Biochemist: A tryptophan on a β-strand is the landmark of this site on RsfS, the ribosomal silencing factor from Pseudomonadota.

The target sequence is: MNTEQLLILVEKVLDEKKAKDIKILDVRHLSSITDFMIVASGNTDRQVNALTQHVIQQAKIHGHQPLGEEGSQVGEWALVDLGDIIVHVMQPRIRDFYQLEKLWNDMDKETLFQSAAG

The starting 68-residue minibinder is: MTREEKTAAMRAAAQVFADHDRGIYRFFMHMYDDIVEERPDPEDFDRYFAIFMPVARAYRPRLERKLQ

Here is the predicted structure of the unmutated complex.
């Protein structure tokens, strides 16, 4: 399964399980250790765990063994490492505090700004 | 662990990325700064410390593979 197919699968899986605010962040220009981050929200620890486990299960069914998993049992901020894609599932209060989209956008602007100045 | 020891552990976990992946380093330092500077309540600090460390540990094997 290539990266594009995996992105589509993970987004579909999260949507089917009613994850909120699913975002795909292309980080290939900012990070050398992954290509994409998918960020989604679950309202409760049980929903975060269920979303995370469903992503893992569906990746395995499609022949893509996850490289790692953290945090799903606690259910505040869970992570699934799928290689080219790292999936983050968080409760909204965690996600609202860190605003990962804004962080990556700010790094993009910094790169563009430095190039223009320099 | 004391607050100082937890703070040092989080910083050390993020610092691993400083020379190898600036994006991931900034990601973890963003979290670190929030936890250390904006969470004076010890229970709140401890909660976010417990979130930070597993997330950082999840990224570390990827760096180790790249360095090999």
């Amino acid at each position: 399964m290539n990266t594009e197919q995996l992105l589509i699968l993970v987004e579909k899986v999260l949507d089917e399980k009613k994850a909120k605010d699913i975002k795909i962040l292309d980080v290939r220009h900012l990070s050398s250790i992954t290509d994409f981050m998918i960020v989604a929200s679950g309202n409760t620890d049980r929903q975060v765990n269920a979303l995370t486990q469903h992503v893992i299960q569906q990746a395995k069914i499609h022949g893509h063994q996850p490289l790692g998993e953290e945090g799903s049992q606690v259910g505040e901020w869970a992570l699934v490492d799928l290689g080219d894609i790292i999936v983050h599932v968080m409760q909204p209060r965690i996600r609202d505090f860190y605003q990962l989209e804004k962080l990556w956008n700010d790094m993009d602007k910094e790169t563009l700004f430095q190039s223009a100045a320099g | 662990m004391t607050r100082e020891e937890k703070t040092a552990a989080m910083r050390a976990a993020a610092q691993v990325f400083a020379d190898h992946d600036r994006g991931i380093y900034r990601f973890f330092m963003h979290m670190y700064d929030d936890i250390v500077e904006e969470r004076p309540d010890p229970e709140d600090f401890d909660r976010y410390f417990a979130i930070f460390m597993p997330v950082a540990r999840a990224y570390r094997p990827r760096l180790e593979r790249k360095l090999q």

Structural biologist: Every structure and outcome we discuss is a computational prediction, not a measurement.

Biochemist: What does Arg26→His do in the binder's second helix?

Structural biologist: It is predicted to be neutral. The starting design cannot be placed reliably on the target. In the mutant, His26 rests against target Met107, but this brings no advantage, so Arg26 stays.

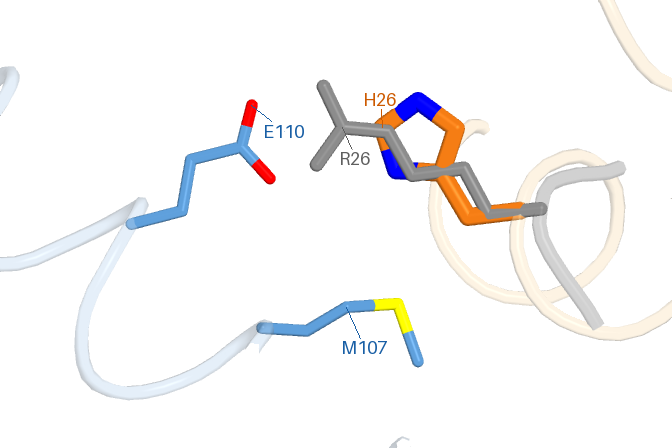
Arg26→His near target Met107 and Glu110, with the old side chain gray, the new one orange and target residues blue. Dashes in these pictures mark polar contacts in a single prediction; only those that persist from model to model count as bonds in the text.

Biochemist: And Tyr59→Leu, in the third helix?

Structural biologist: That mutant ranks lower and is dropped. Neither version has a dependable binding position, so contacts cannot tell us why.

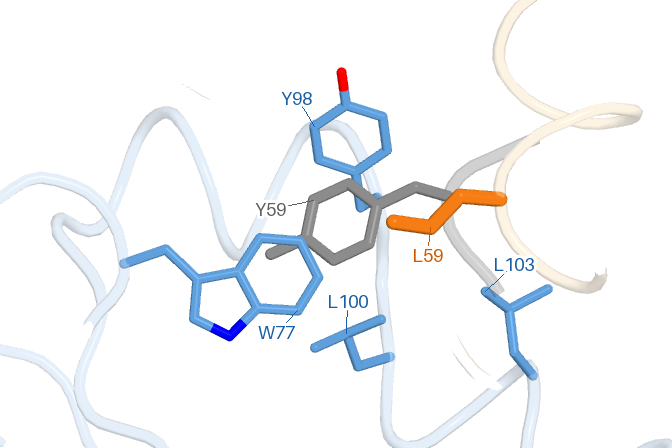
Tyr59→Leu, with the old binder overlaid on the new pose, near target Trp77, Tyr98, Leu100 and Leu103.

Biochemist: What about Phe17→Val, in the first helix?

Structural biologist: It is predicted to diminish binding, so Phe17 stays. Again, the placement is too uncertain to support an explanation.

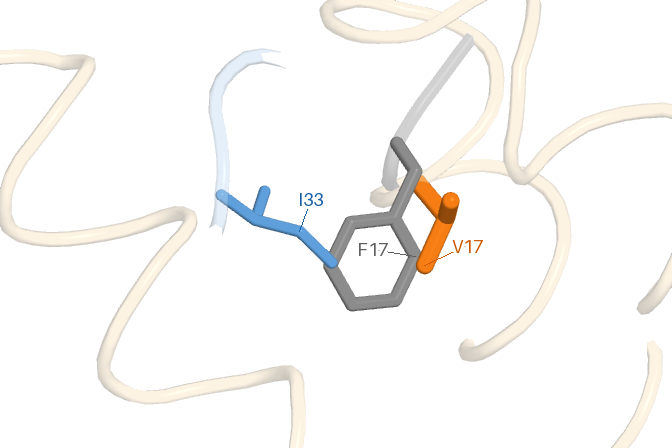
Phe17→Val beside target Ile33.

Biochemist: How do Phe27→Met and Ala58→Leu fare together?

Structural biologist: They are predicted to boost binding, and this mutant becomes the working design. The binder now has a well-defined position. Met27, in the second helix, meets target Leu100, Leu103 and Trp104. Leu58, in the third, lies across target Gly68, Glu69, Glu70, Leu79, Asp81 and Ile86. Flexible methionine may fit its hydrophobic patch better than a rigid ring, and leucine may fill space that alanine cannot, but we cannot credit either alone.

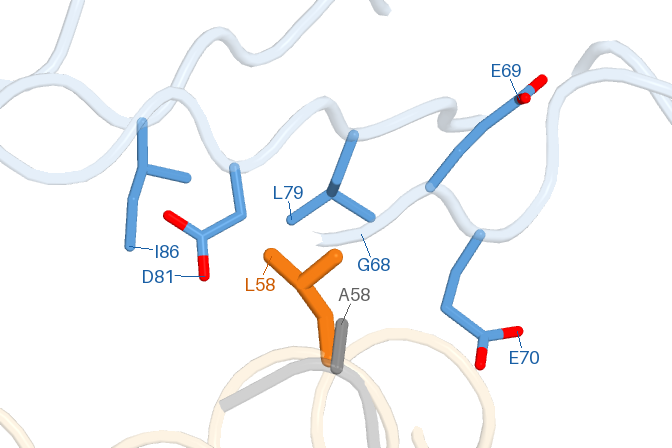
Ala58→Leu among target Gly68, Glu69, Glu70, Leu79, Asp81 and Ile86.

Biochemist: What happens with Arg39→Leu, in the loop after the second helix?

Structural biologist: Predicted affinity is higher, and Leu39 is carried forward. Both side chains lean on target Phe97. With the partner unchanged, the likely reason is that a compact, nonpolar residue suits this ring better than a long, charged one.

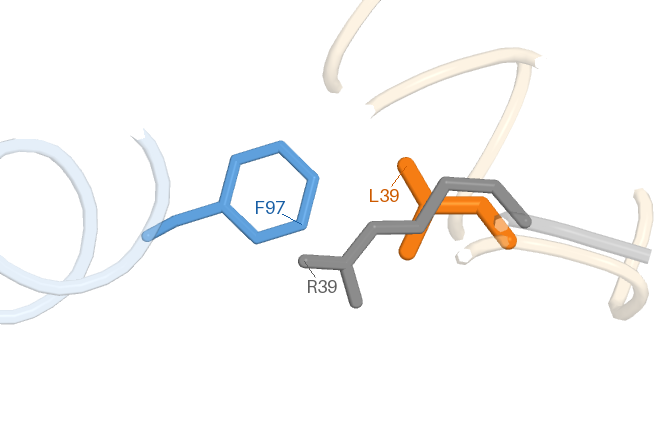
Arg39→Leu beside target Phe97.

Biochemist: And Ile24→Tyr with Val55→Met?

Structural biologist: That mutant is predicted to bind far worse, and neither substitution is kept. In the second helix, Tyr24 retains target Ser31 and Trp104 and adds Ile33 and Thr34. In the third, Met55 touches target Trp77 and Leu79, as valine does. Elsewhere, binder Pro54 gains target Glu70 and binder Tyr59 gains target Ile33. However, binder Ile51 loses target Glu76 and Ile94, and binder Arg57 loses its salt bridge to target Glu70. The extra bulk may shift the third helix, though either substitution could be responsible.

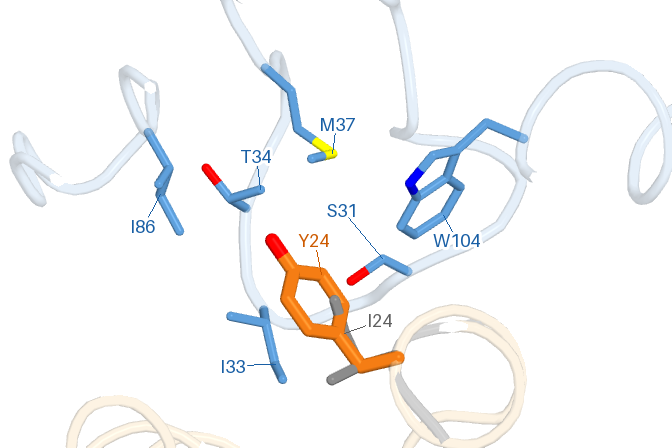
Ile24→Tyr near target Ser31, Ile33, Thr34 and Trp104.

Biochemist: What does Tyr59→Phe do?

Structural biologist: It is predicted to be deleterious, so Tyr59 remains. Both rings contact target Met37 and Ile86, but only tyrosine touches and hydrogen-bonds to target His88. Binder Met27 also loses target Leu103. Since only a hydroxyl is removed, that hydrogen bond probably helps seat the binder.

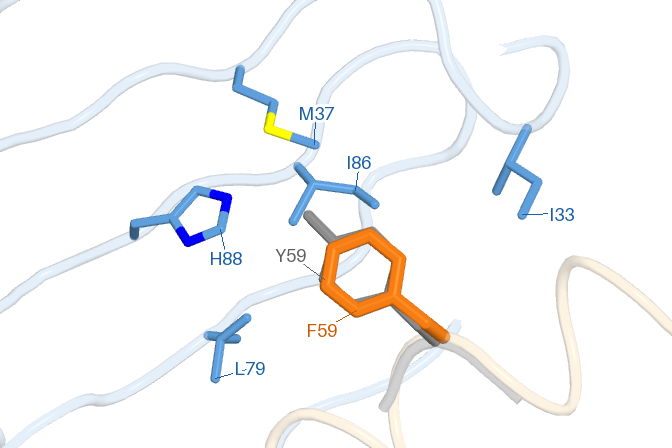
Tyr59→Phe near target Met37, Ile86 and His88.

Biochemist: How about Asp34→Leu, in the second helix?

Structural biologist: It is predicted to be beneficial and joins the working design. Either residue sits against target Phe97 and Tyr98. Shielding a carboxylate from water is costly, so leucine is plausibly the better neighbor for these aromatic rings.

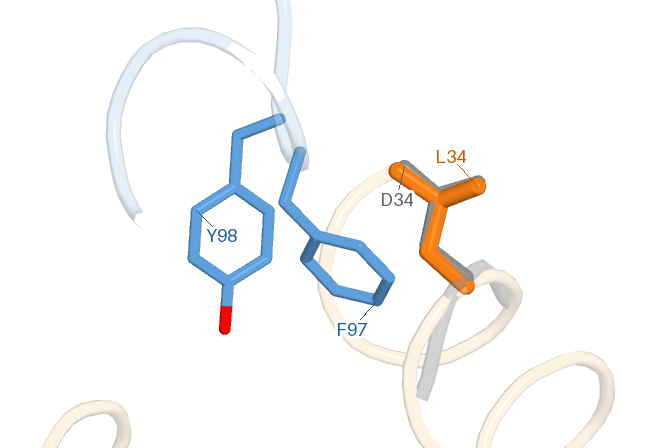
Asp34→Leu beside target Phe97 and Tyr98.

Biochemist: And Tyr48→His, in the third helix?

Structural biologist: The mutant ranks higher, and His48 is kept. Tyrosine contacts target Ile94, Phe97 and Tyr98. Histidine gives up Ile94, keeps both aromatic partners and adds a hydrogen bond to Tyr98. That bond may outweigh the lost packing.

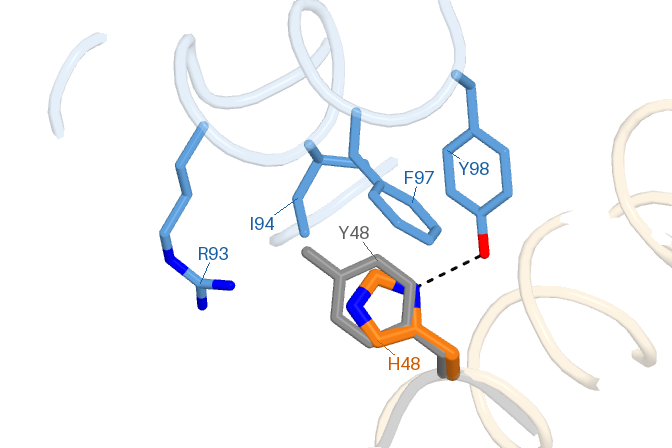
Tyr48→His near target Arg93, Ile94, Phe97 and Tyr98.

Biochemist: What comes of Met31→Val with Val55→Trp?

Structural biologist: Predicted affinity is far lower, so both are discarded. Met31, in the second helix, reaches target Trp77 and Tyr98, whereas valine reaches only Tyr98. Trp55 keeps target Trp77 and Leu79 and adds Leu100. Binder Met27 gains target Met37, but binder Ile51 and Leu58 lose target Ile94 and Gly68, respectively. Both mutants that enlarge Val55 fare badly, which suggests crowding, although neither isolates that change.

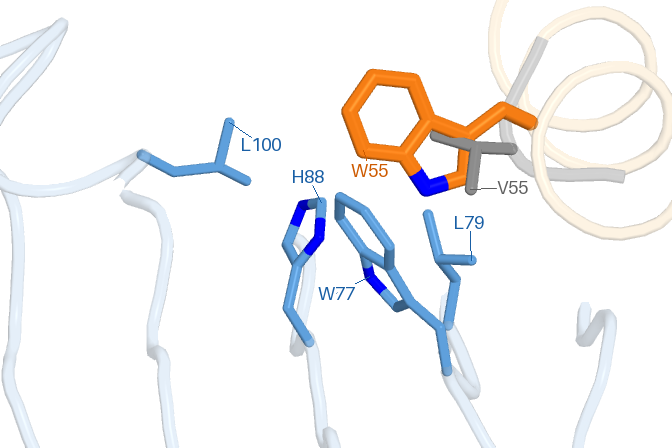
Val55→Trp among target Trp77, Leu79, His88 and Leu100.

Biochemist: What about Arg47→Gly and Arg62→Gly, both in the third helix?

Structural biologist: Together they are predicted to be neutral and are not adopted. Gly47 loses arginine's contact with target Glu76, but also removes a positive charge near target Arg93. Arg62 touches target Ile33, Asp81 and Gly83, forming a salt bridge with the aspartate and hydrogen bonds to the backbone of the other two. Gly62 only grazes Ile33. Binder Glu38 also loses target Phe97. Relief of repulsion might offset these losses, or the contacts may be worth little.

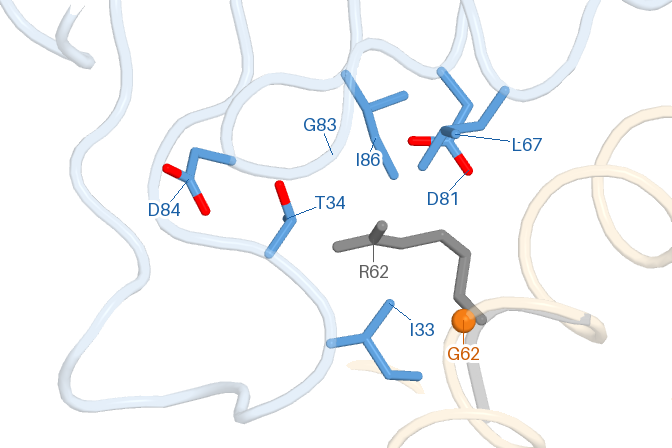
Arg62→Gly near target Ile33, Asp81 and Gly83.

Biochemist: And Arg60→Leu, in the same helix?

Structural biologist: It ranks about the same, and Arg60 stays. Neither side chain makes lasting contact with the target, which probably explains the indifference.

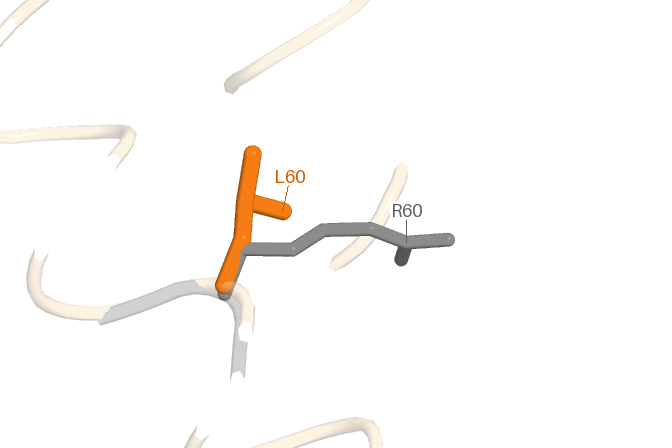
Arg60→Leu, with no target residue near enough to be drawn.

Biochemist: What does Arg62→Ala do?

Structural biologist: This mutant is predicted to bind better and becomes the working design. Alanine gives up arginine's hydrogen bonds and salt bridge, merely brushing target Ile33 and Asp81. Meanwhile, binder Tyr59 gains target Ile33, and binder Arg65 gains target Leu67. A small side chain may let those neighbors settle in. Alanine also supports a helix better than glycine, though the glycine mutant carries a second substitution that clouds the comparison.

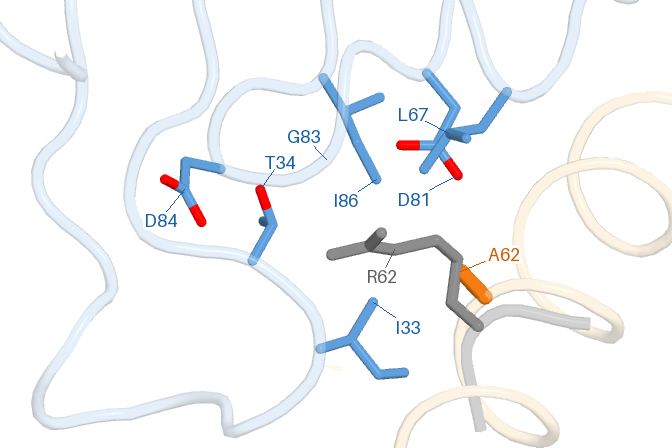
Arg62→Ala near target Ile33, Leu67, Asp81 and Gly83.

Biochemist: How does Leu58→Phe compare?

Structural biologist: Predicted affinity is essentially unchanged, so Leu58 stays. The ring keeps leucine's partners and adds target Val80. Binder Asp21 gains a hydrogen bond to target Ser32, and binder Tyr59 picks up target Met37, while binder Arg47 and Arg57 stop packing against target Glu76 and Glu70, respectively. The gains and losses may cancel.

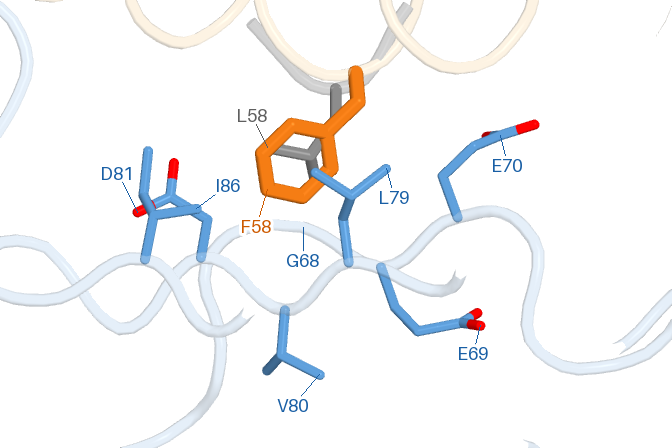
Leu58→Phe near target Glu70, Leu79, Val80, Asp81 and Ile86.

Biochemist: And Ile24→Ala with Met53→Gln?

Structural biologist: The pair is predicted to be neutral and is not carried forward. Ile24 rests on target Ser31, Ile33 and Trp104, while alanine only skims the last two. Position 53, in the third helix, has no consistent target partner either way. New contacts may compensate: binder Asp21 hydrogen-bonds to target Ser32, and binder Pro54 meets target Glu70 and Gly71.

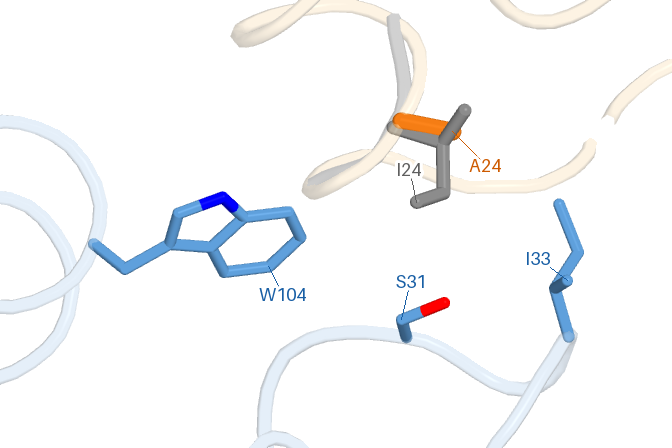
Ile24→Ala near target Ser31, Ile33 and Trp104.

Biochemist: What about Ile35→His with Leu58→Val?

Structural biologist: They are predicted to diminish binding, so the working design stands. Ile35, in the second helix, lies against target Tyr98, which histidine hardly reaches. Val58 holds target Glu70 and Leu79 but loses Gly68, Glu69, Asp81 and Ile86. Thinner packing at either position, or both, could be the cause.

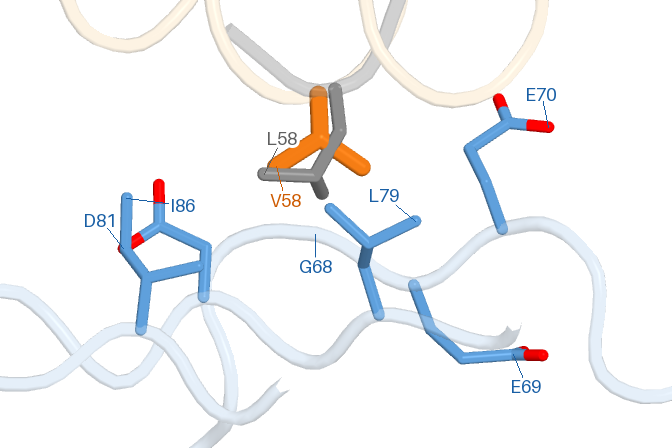
Leu58→Val among target Gly68, Glu69, Glu70, Leu79, Asp81 and Ile86.

Biochemist: Which design is best overall?

Structural biologist: The one carrying Phe27→Met, Asp34→Leu, Arg39→Leu, Tyr48→His, Ala58→Leu and Arg62→Ala. It ranks far higher than the start, and its interface is predicted with confidence.

Its sequence is: MTREEKTAAMRAAAQVFADHDRGIYRMFMHMYDLIVEELPDPEDFDRHFAIFMPVARLYRPALERKLQ

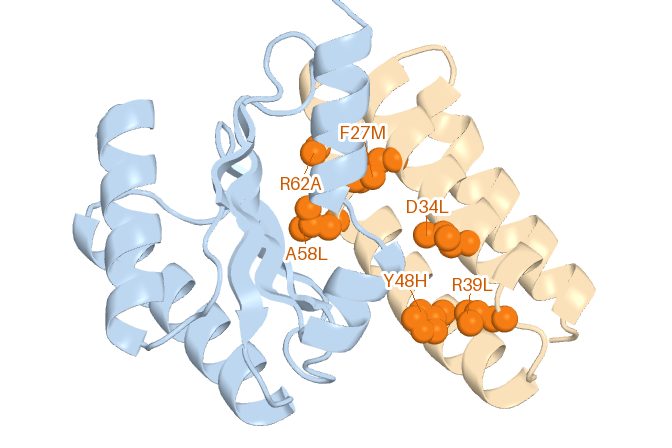
The whole final complex, with the target pale blue, the binder pale orange and side chains that differ from the start as orange spheres.

Biochemist: So what does this target want from a binder?

Structural biologist: The predictions favor a largely hydrophobic face on the second and third helices. Binder Met27 and Leu58, favored as a pair, cover the patches around target Trp104 and Leu79, and phenylalanine is tolerated at 58. Leucines at binder positions 34 and 39 are preferred to the original charged residues beside target Phe97. Two polar rings supply hydrogen bonds, binder His48 to target Tyr98 and binder Tyr59 to target His88, while alanine is preferred to arginine at binder position 62.

The predictions argue against removing the binder's Tyr59 hydroxyl or shrinking its Phe17, which ends up against target Ile33. More tentatively, since the evidence comes from paired substitutions, they favor keeping binder Met31 and Ile35, and avoiding extra bulk at positions 24 and 55 or a shorter side chain at 58.